Nanobody edits against adenylate cyclase

The target is adenylate cyclase from Pseudomonadota, possibly a single domain of it: MIEIERKFLLAGDGWRAAADQGVAIRQGYLTSEPGLSVRVRAKGERGYLTIKAGRDGMSRHEYEYEIPLVDAAAMLNTLAKPYPLIKRRYHVRHGAHLWEIDVFEGDNEGLVMAEVELQAANEKVELPPWVGPEVTGDPRFFNTYLAQRPFKTWRLSYRDLLAASVR

The starting nanobody, numbered sequentially rather than by an antibody scheme: QVQLQESGGGLVQPGGSLRLSCAASGFAIRYYAMRWYRQAPGEEREFVAFIIGITGITNYADSVKGRFTISRDNGKNTLYLQMNSLKPEDTAVYFCVAQGDDGFLSWGQGTQVTVSS

Backbone model:
């Protein structure tokens, strides 16, 4: 099953008034290599272990298990390297779609992204006015990339990123 | 169900041109980074070019800059590589490649390009 997510930078903060309270997320990779990744996530009060496997990068088998939060936290603190992703995820409904807004913290502080999942490739999406440049498919915004090269290592501000992405 | 099918390879004289095509099915290329790689006999696969479907931003290996052009038609779900000023060292199997959300690559079967007198 291929998930289709469109990803955007944000042009403003108008989403905040319509957002839920958000949930804290910490995640990181125990390993990530061709054909196999193992991810740990602490989401709110719940922990998850996710294994993605397969030769086809576009269509990989996914196995997800809820694990004790204490174990997820321990793995994130000691085994998930070099940089766990830390963010708060909010939900905002706009038109027929539920948007996820990730406000990053820690090594990715300053990065904010909006995502919307599509059911089909040609699905129409009404873009909210607070949505900025689309970055769908840009590898710099993949979780696996950010875990290795977090935003603070890019040596540019979010404002600079927005200005560069408009071009 | 994901498929990448290359075409347009063949034999061409040095200095000539070829245009490779890659028809994608099972996913929409507009939402992904698409790439070309090549492999000469006895060599490892070598990056040639990429394009980001949404933005059209491109990048090229130094060995092909100014001679090759990557492009795509999102409506036809097709990736292209225009190869100009071909040299014998461009002889290789050329692969269409899609980069998935977790950064890993999906490969096509390849199409042979031979640059020879």

All structures here are predicted, and every binding outcome is computed from them rather than measured.

1. What does Ser106Thr do to the predicted binding of the starting design, our first reference? It impairs it. In CDR3, Ser106 hydrogen-bonds to target Asp56 and the backbone of Gly57 and Met58, and rests against Met58. Threonine trades all this for a bond to target Arg60. Its extra methyl group probably keeps the hydroxyl from settling into that loop.

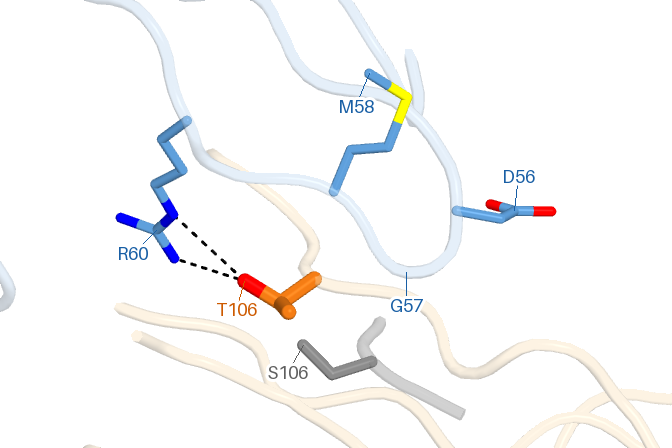
Ser106Thr near target Asp56, Gly57, Met58 and Arg60, with the old side chain gray, the new one orange and target residues blue. In every panel, a dashed line is a polar contact in that particular model; the text counts only contacts that most of the models share.

2. Are Ile54Val, Ile57Arg and Gly100Asn together an upgrade? Yes, a predicted upgrade, and this mutant becomes the reference. In CDR2, Val54 keeps isoleucine's contacts with target Glu134 and Thr136, while Arg57 brings a previously idle position near the like-charged target Arg140. In CDR3, Asn100 hydrogen-bonds to the backbone of target Gly57, which glycine only brushed. This mutant alone cannot apportion the credit.

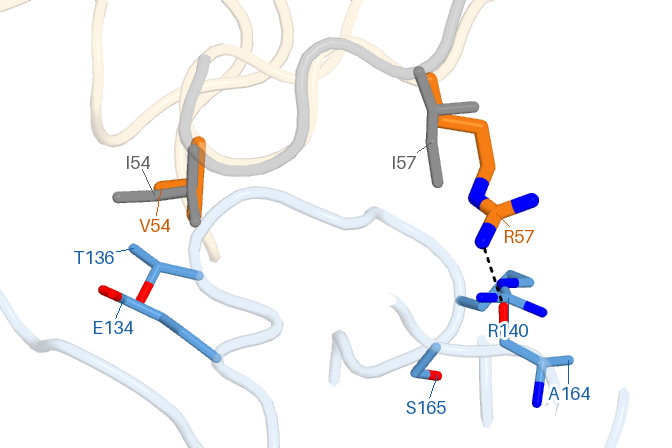
Ile54Val and Ile57Arg with target Glu134, Thr136 and Arg140.

3. With Phe27Lys, Asp102Phe and Gly103Leu, is the binder expected to hold on as well as before? No, far less well. The mutant has no reliable placement, so its contacts are unknown. The edits remove the CDR1 ring lying against target Met58 and a CDR3 salt bridge to target Lys52, and add bulk at a glycine. Any of these could be responsible.

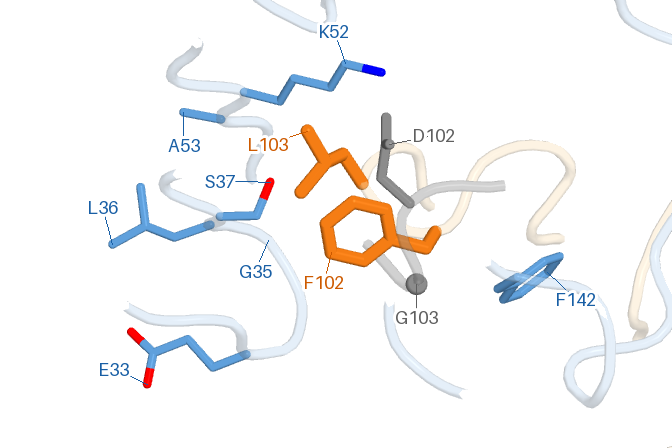
Asp102Phe and Gly103Leu near target Leu36, Lys52 and Phe142.

4. Is Ser106Ala predicted to bind worse than the reference? Yes, worse. Without a hydroxyl, alanine forms neither of serine's bonds to the backbone of target Gly57 and Met58. It only grazes Met58, which also loses contact with binder Val2, Phe27 and Tyr32. Serine may hold that methionine where its neighbours can reach it.

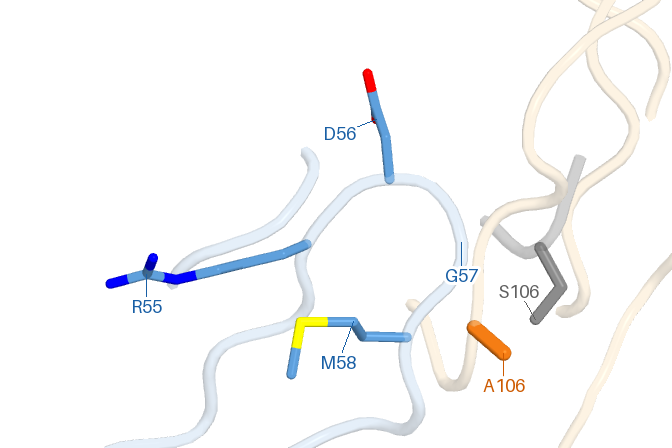
Ser106Ala beside target Asp56, Gly57 and Met58.

5. How does Ser106Arg fare? Predicted binding is impaired. Arginine lies against target Gly57 and Met58 without serine's hydrogen bonds, and binder Leu105 loses its backbone bond to target Gly57. Taken with threonine and alanine, this suggests that the site needs a small, unbranched hydrogen-bond donor.

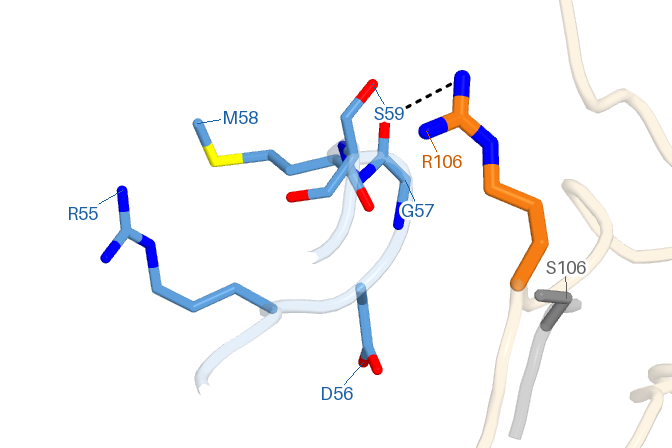
Ser106Arg beside target Asp56, Gly57, Met58 and Ser59.

6. What does Asn100Gly do to predicted binding? It impairs it severely. This reversal removes the hydrogen bond to the backbone of target Gly57, leaving a glycine that just skims target Phe142. Binder Phe27 and Tyr32 also lose target Met58. Tested alone, Asn100 clearly matters to this reference, probably by steadying that target loop.

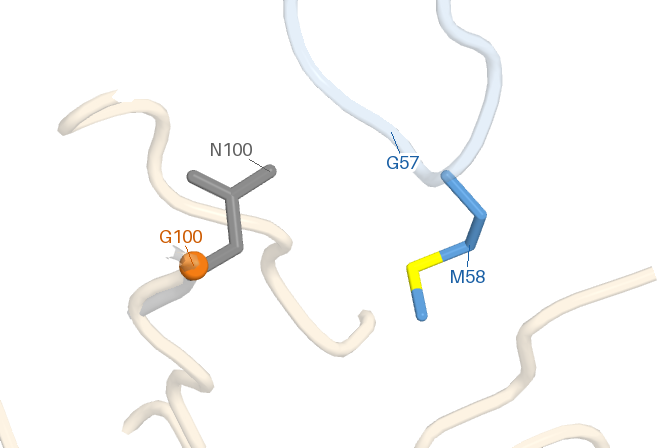
Asn100Gly beside target Gly57 and Met58.

7. Is Ile52Ala an upgrade over the reference? Yes, a predicted upgrade, and it is carried forward. In CDR2, isoleucine touched target Gly137 and Asp138, whereas alanine touches only Asp138. However, binder Ala33 and Gly53 now form backbone hydrogen bonds with target Gly137, and binder Phe50 reaches target Pro139. The smaller side chain seems to let the backbones approach, outweighing some hydrogen bonds lost elsewhere.

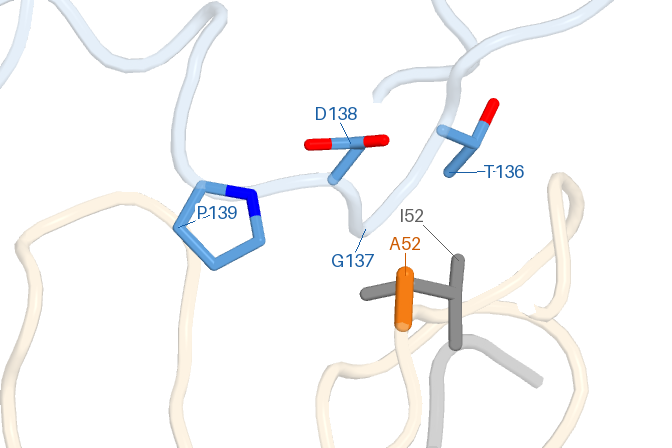
Ile52Ala against target Thr136, Gly137, Asp138 and Pro139.

8. Does the Arg57Glu mutant keep its modelled grip? No, it holds on less well. In the current reference, Arg57 forms a salt bridge with target Asp138 and lies along target Arg140. Glutamate pairs with target Arg167 instead, and binder Ala52 loses touch with target Asp138. Pairing with that aspartate apparently matters more than avoiding the nearby positive charge.

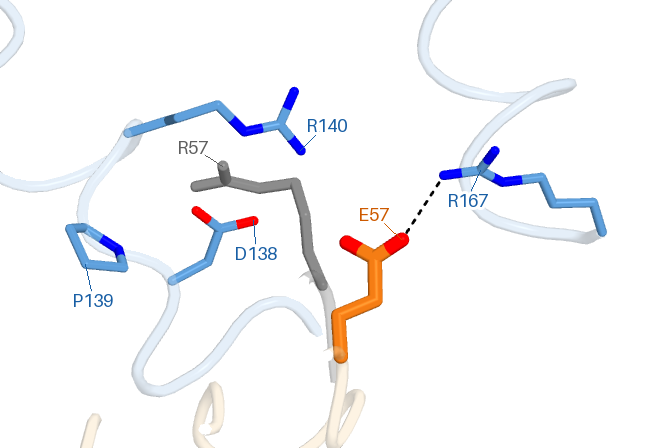
Arg57Glu among target Asp138, Arg140 and Arg167.

9. Is the mutant with Phe27Leu, Tyr32Leu and Gly103Ser predicted to bind worse? Yes, worse. Both CDR1 rings lay against target Met58, and neither leucine does. The binder shifts, and although Ser103 meets target Lys52 and hydrogen-bonds to target Arg60, binder Asp102 loses its salt bridge to that arginine. Losing the aromatic cover of the methionine is a plausible cause, but no edit is isolated.

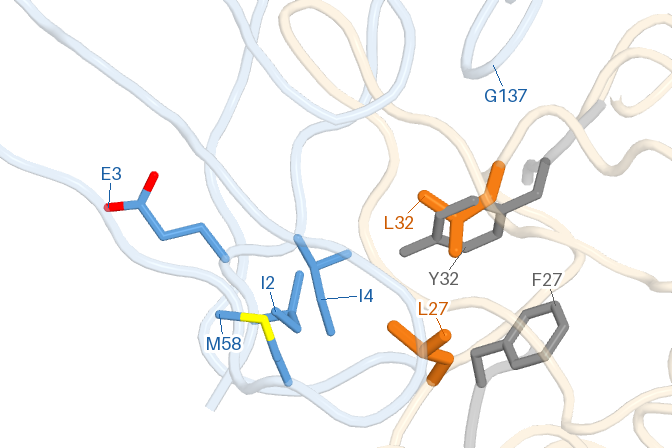
Tyr32Leu and Phe27Leu near target Ile2, Ile4, Met58 and Gly137.

10. What comes of pairing Arg57Ile with Phe104Trp? Predicted binding is badly impaired. Ile57 cannot form the salt bridge to target Asp138. In CDR3, Phe104 nestled among target Pro34, Gly35, Leu36, Lys52, Ala53, Gly54 and Arg60. Tryptophan touches only target Glu33 to Gly35, bonding to the Glu33 backbone, and may be too large for the original site. Either edit could explain the decline.

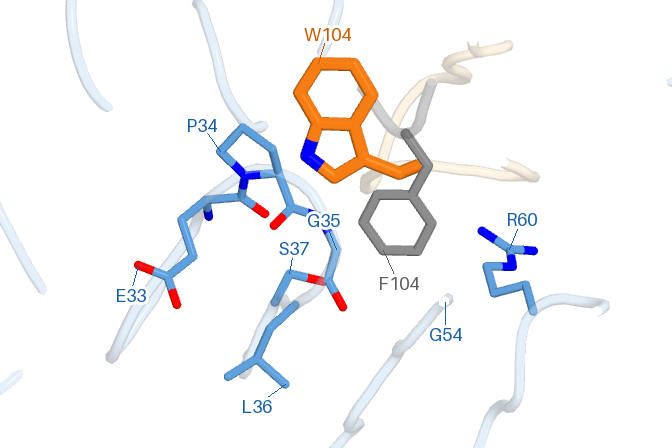
Phe104Trp near target Glu33, Pro34, Gly35, Leu36 and Arg60.

11. What do Arg57Leu and Phe104His do to predicted binding? They impair it severely. Leu57 gives up the salt bridge to target Asp138, which also loses binder Ala52 and Thr55. The smaller, more polar His104 reaches only target Leu36, Ser37 and Lys52. Both sites lose contacts, so their shares of the cost are unclear.

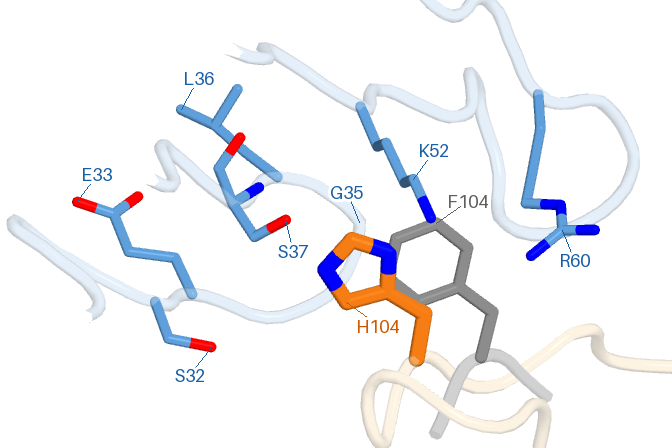
Phe104His near target Leu36, Ser37, Lys52 and Arg60.

12. Are Tyr32Phe and Thr55Ser an upgrade? Yes, a predicted upgrade, and both enter the reference. Phe32 keeps target Met58 and adds target Ile2 and Ile4, a greasy patch that plausibly suits a ring without a hydroxyl. Binder Tyr31 also regains a bond to the backbone of target Ala121. In CDR2, Ser55 gives up threonine's contact with target Val135 and its bond to target Asp138. The contacts point toward Phe32, but neither edit is tested alone.

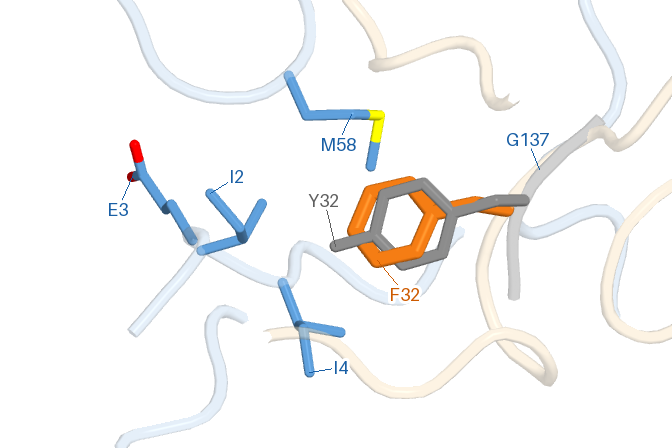
Tyr32Phe with target Ile2, Ile4 and Met58.

13. Is the Gly53Leu mutant expected to hold on as well as the reference? No, far less well, and the prediction cannot settle on a placement. Gly53 in CDR2 bonds backbone to backbone with target Gly137. Such a close approach probably leaves no room for leucine's side chain.

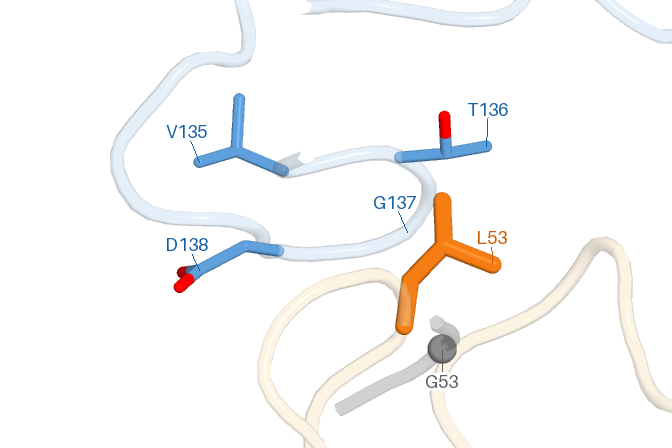
Gly53Leu laid onto the earlier design's pose, beside target Thr136, Gly137 and Asp138.

14. Is Val54Arg predicted to bind worse than the reference? Yes, far worse. Arginine keeps valine's contacts with target Glu134 and Thr136, including a backbone bond to Thr136, and adds a salt bridge to Glu134. But it comes near the like-charged target Arg6, the binder shifts, and binder Phe27 and Phe32 lose target Met58. The new salt bridge seems poor compensation for that displacement.

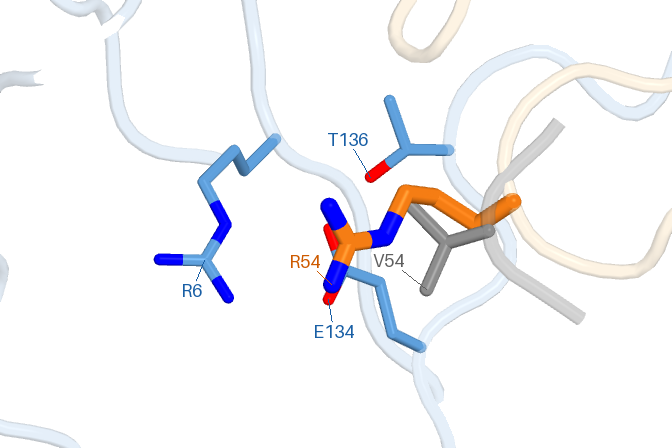
Val54Arg among target Arg6, Glu134 and Thr136.

15. How do Arg35Asn, Ala98Glu and Phe104Trp fare together? Predicted binding is badly impaired. In CDR1, Arg35 only grazed target Pro139, and asparagine makes no lasting contact. In CDR3, Glu98 loses alanine's contact with target Met58, whose nonpolar surface should suit a charge poorly. Trp104 retains only target Lys52 and Arg60. The binder shifts, and no single edit can be blamed.

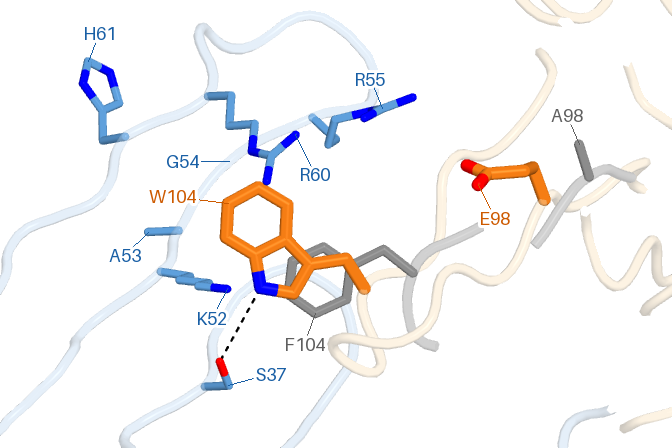
Phe104Trp and Ala98Glu near target Lys52, Ala53 and Arg60.

16. What does Ala52Val do to predicted binding? It impairs it. Valine touches target Asp138 as alanine did. Binder Arg57 loses its packing against target Arg140, but binder Leu105 and Ser106 gain hydrogen bonds, so the contacts do not readily explain the result. Since alanine also beats isoleucine, a branched side chain may crowd this spot.

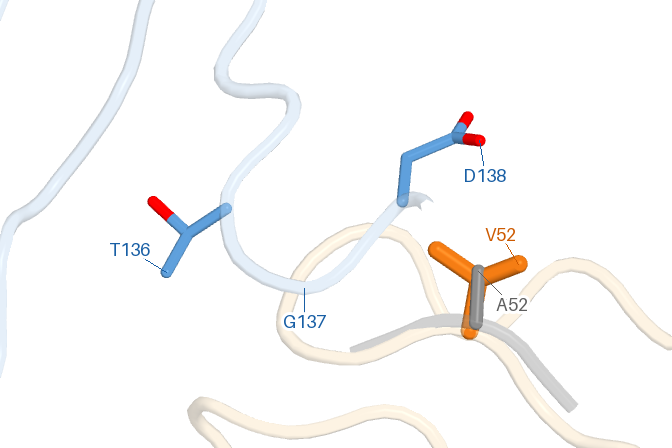
Ala52Val against target Thr136, Gly137 and Asp138.

17. Are Gly103Tyr, Phe104Arg and Ser106Leu an upgrade? No, they are a large predicted downgrade. Tyr103 gains contacts with target Lys52 and Arg60. Arg104 leaves most of phenylalanine's site, touching target Met58 and Arg60 and bonding to the backbone of target Glu3. Leu106 still touches target Met58 but lacks serine's hydrogen bonds. The losses probably outweigh the gains, though the edits cannot be separated.

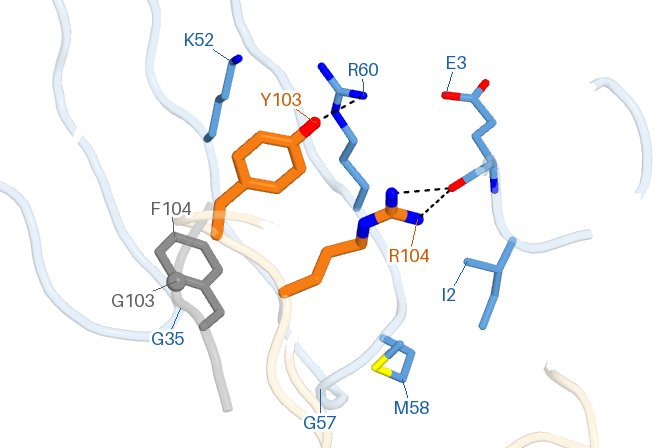
Phe104Arg and Gly103Tyr near target Glu3, Lys52, Met58 and Arg60.

18. Does the Tyr31Met mutant keep its modelled hold? No, it holds on far less well. In CDR1, Tyr31 spans target Ile4, Arg6, Leu118, Ala121 and Thr136 and hydrogen-bonds to the Ala121 backbone. Methionine reaches only Ala121 and Thr136 and loses the bond, while binder Phe32 loses target Ile4. The site appears to reward a broad ring with a polar tip.

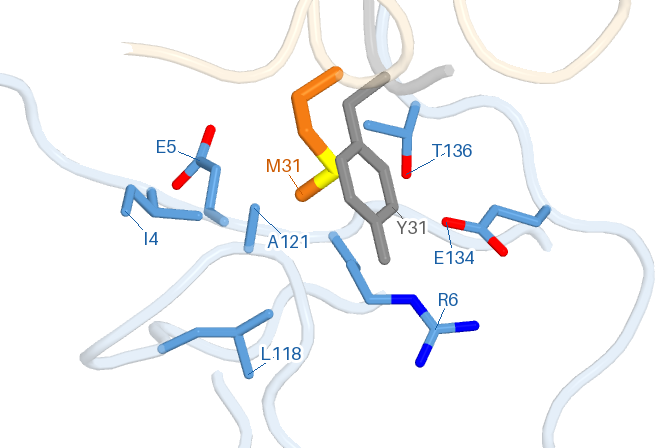
Tyr31Met among target Ile4, Arg6, Leu118, Ala121 and Thr136.

The best design overall is mutant 12, which carries Tyr32Phe, Ile52Ala, Ile54Val, Thr55Ser, Ile57Arg and Gly100Asn. Its interface is confidently modelled, and it is predicted to bind far better than the start.

Its sequence is: QVQLQESGGGLVQPGGSLRLSCAASGFAIRYFAMRWYRQAPGEEREFVAFIAGVSGRTNYADSVKGRFTISRDNGKNTLYLQMNSLKPEDTAVYFCVAQNDDGFLSWGQGTQVTVSS

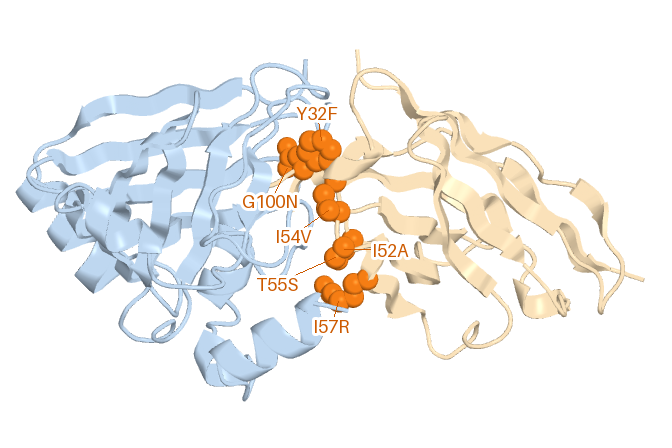
The final complex, with the target pale blue, the binder pale orange and side chains that differ from the start as orange spheres.

What does this target want from a binder? Around target Met58, the predictions favor nonpolar cover from binder Phe27, Phe32 and Ala98, with binder Asn100 and Ser106 hydrogen-bonding to the target loop's backbone. Beside this, they favor tyrosine at binder position 31, reaching target Ala121.

Along target Glu134 to Arg140, they favor a close fit from CDR2: alanine at 52, glycine at 53, a compact nonpolar residue at 54, and arginine at 57 to pair with target Asp138. Near target Lys52 and Arg60, the best model uses binder Asp102 for salt bridges and Phe104 for packing, though neither is edited alone.

The predictions disfavor bulk at binder positions 52 and 53, arginine at 54, glutamate at 57, and losing the side chains of Tyr31, Asn100 or Ser106. Above all, they warn against buying a new contact at the expense of those around target Met58.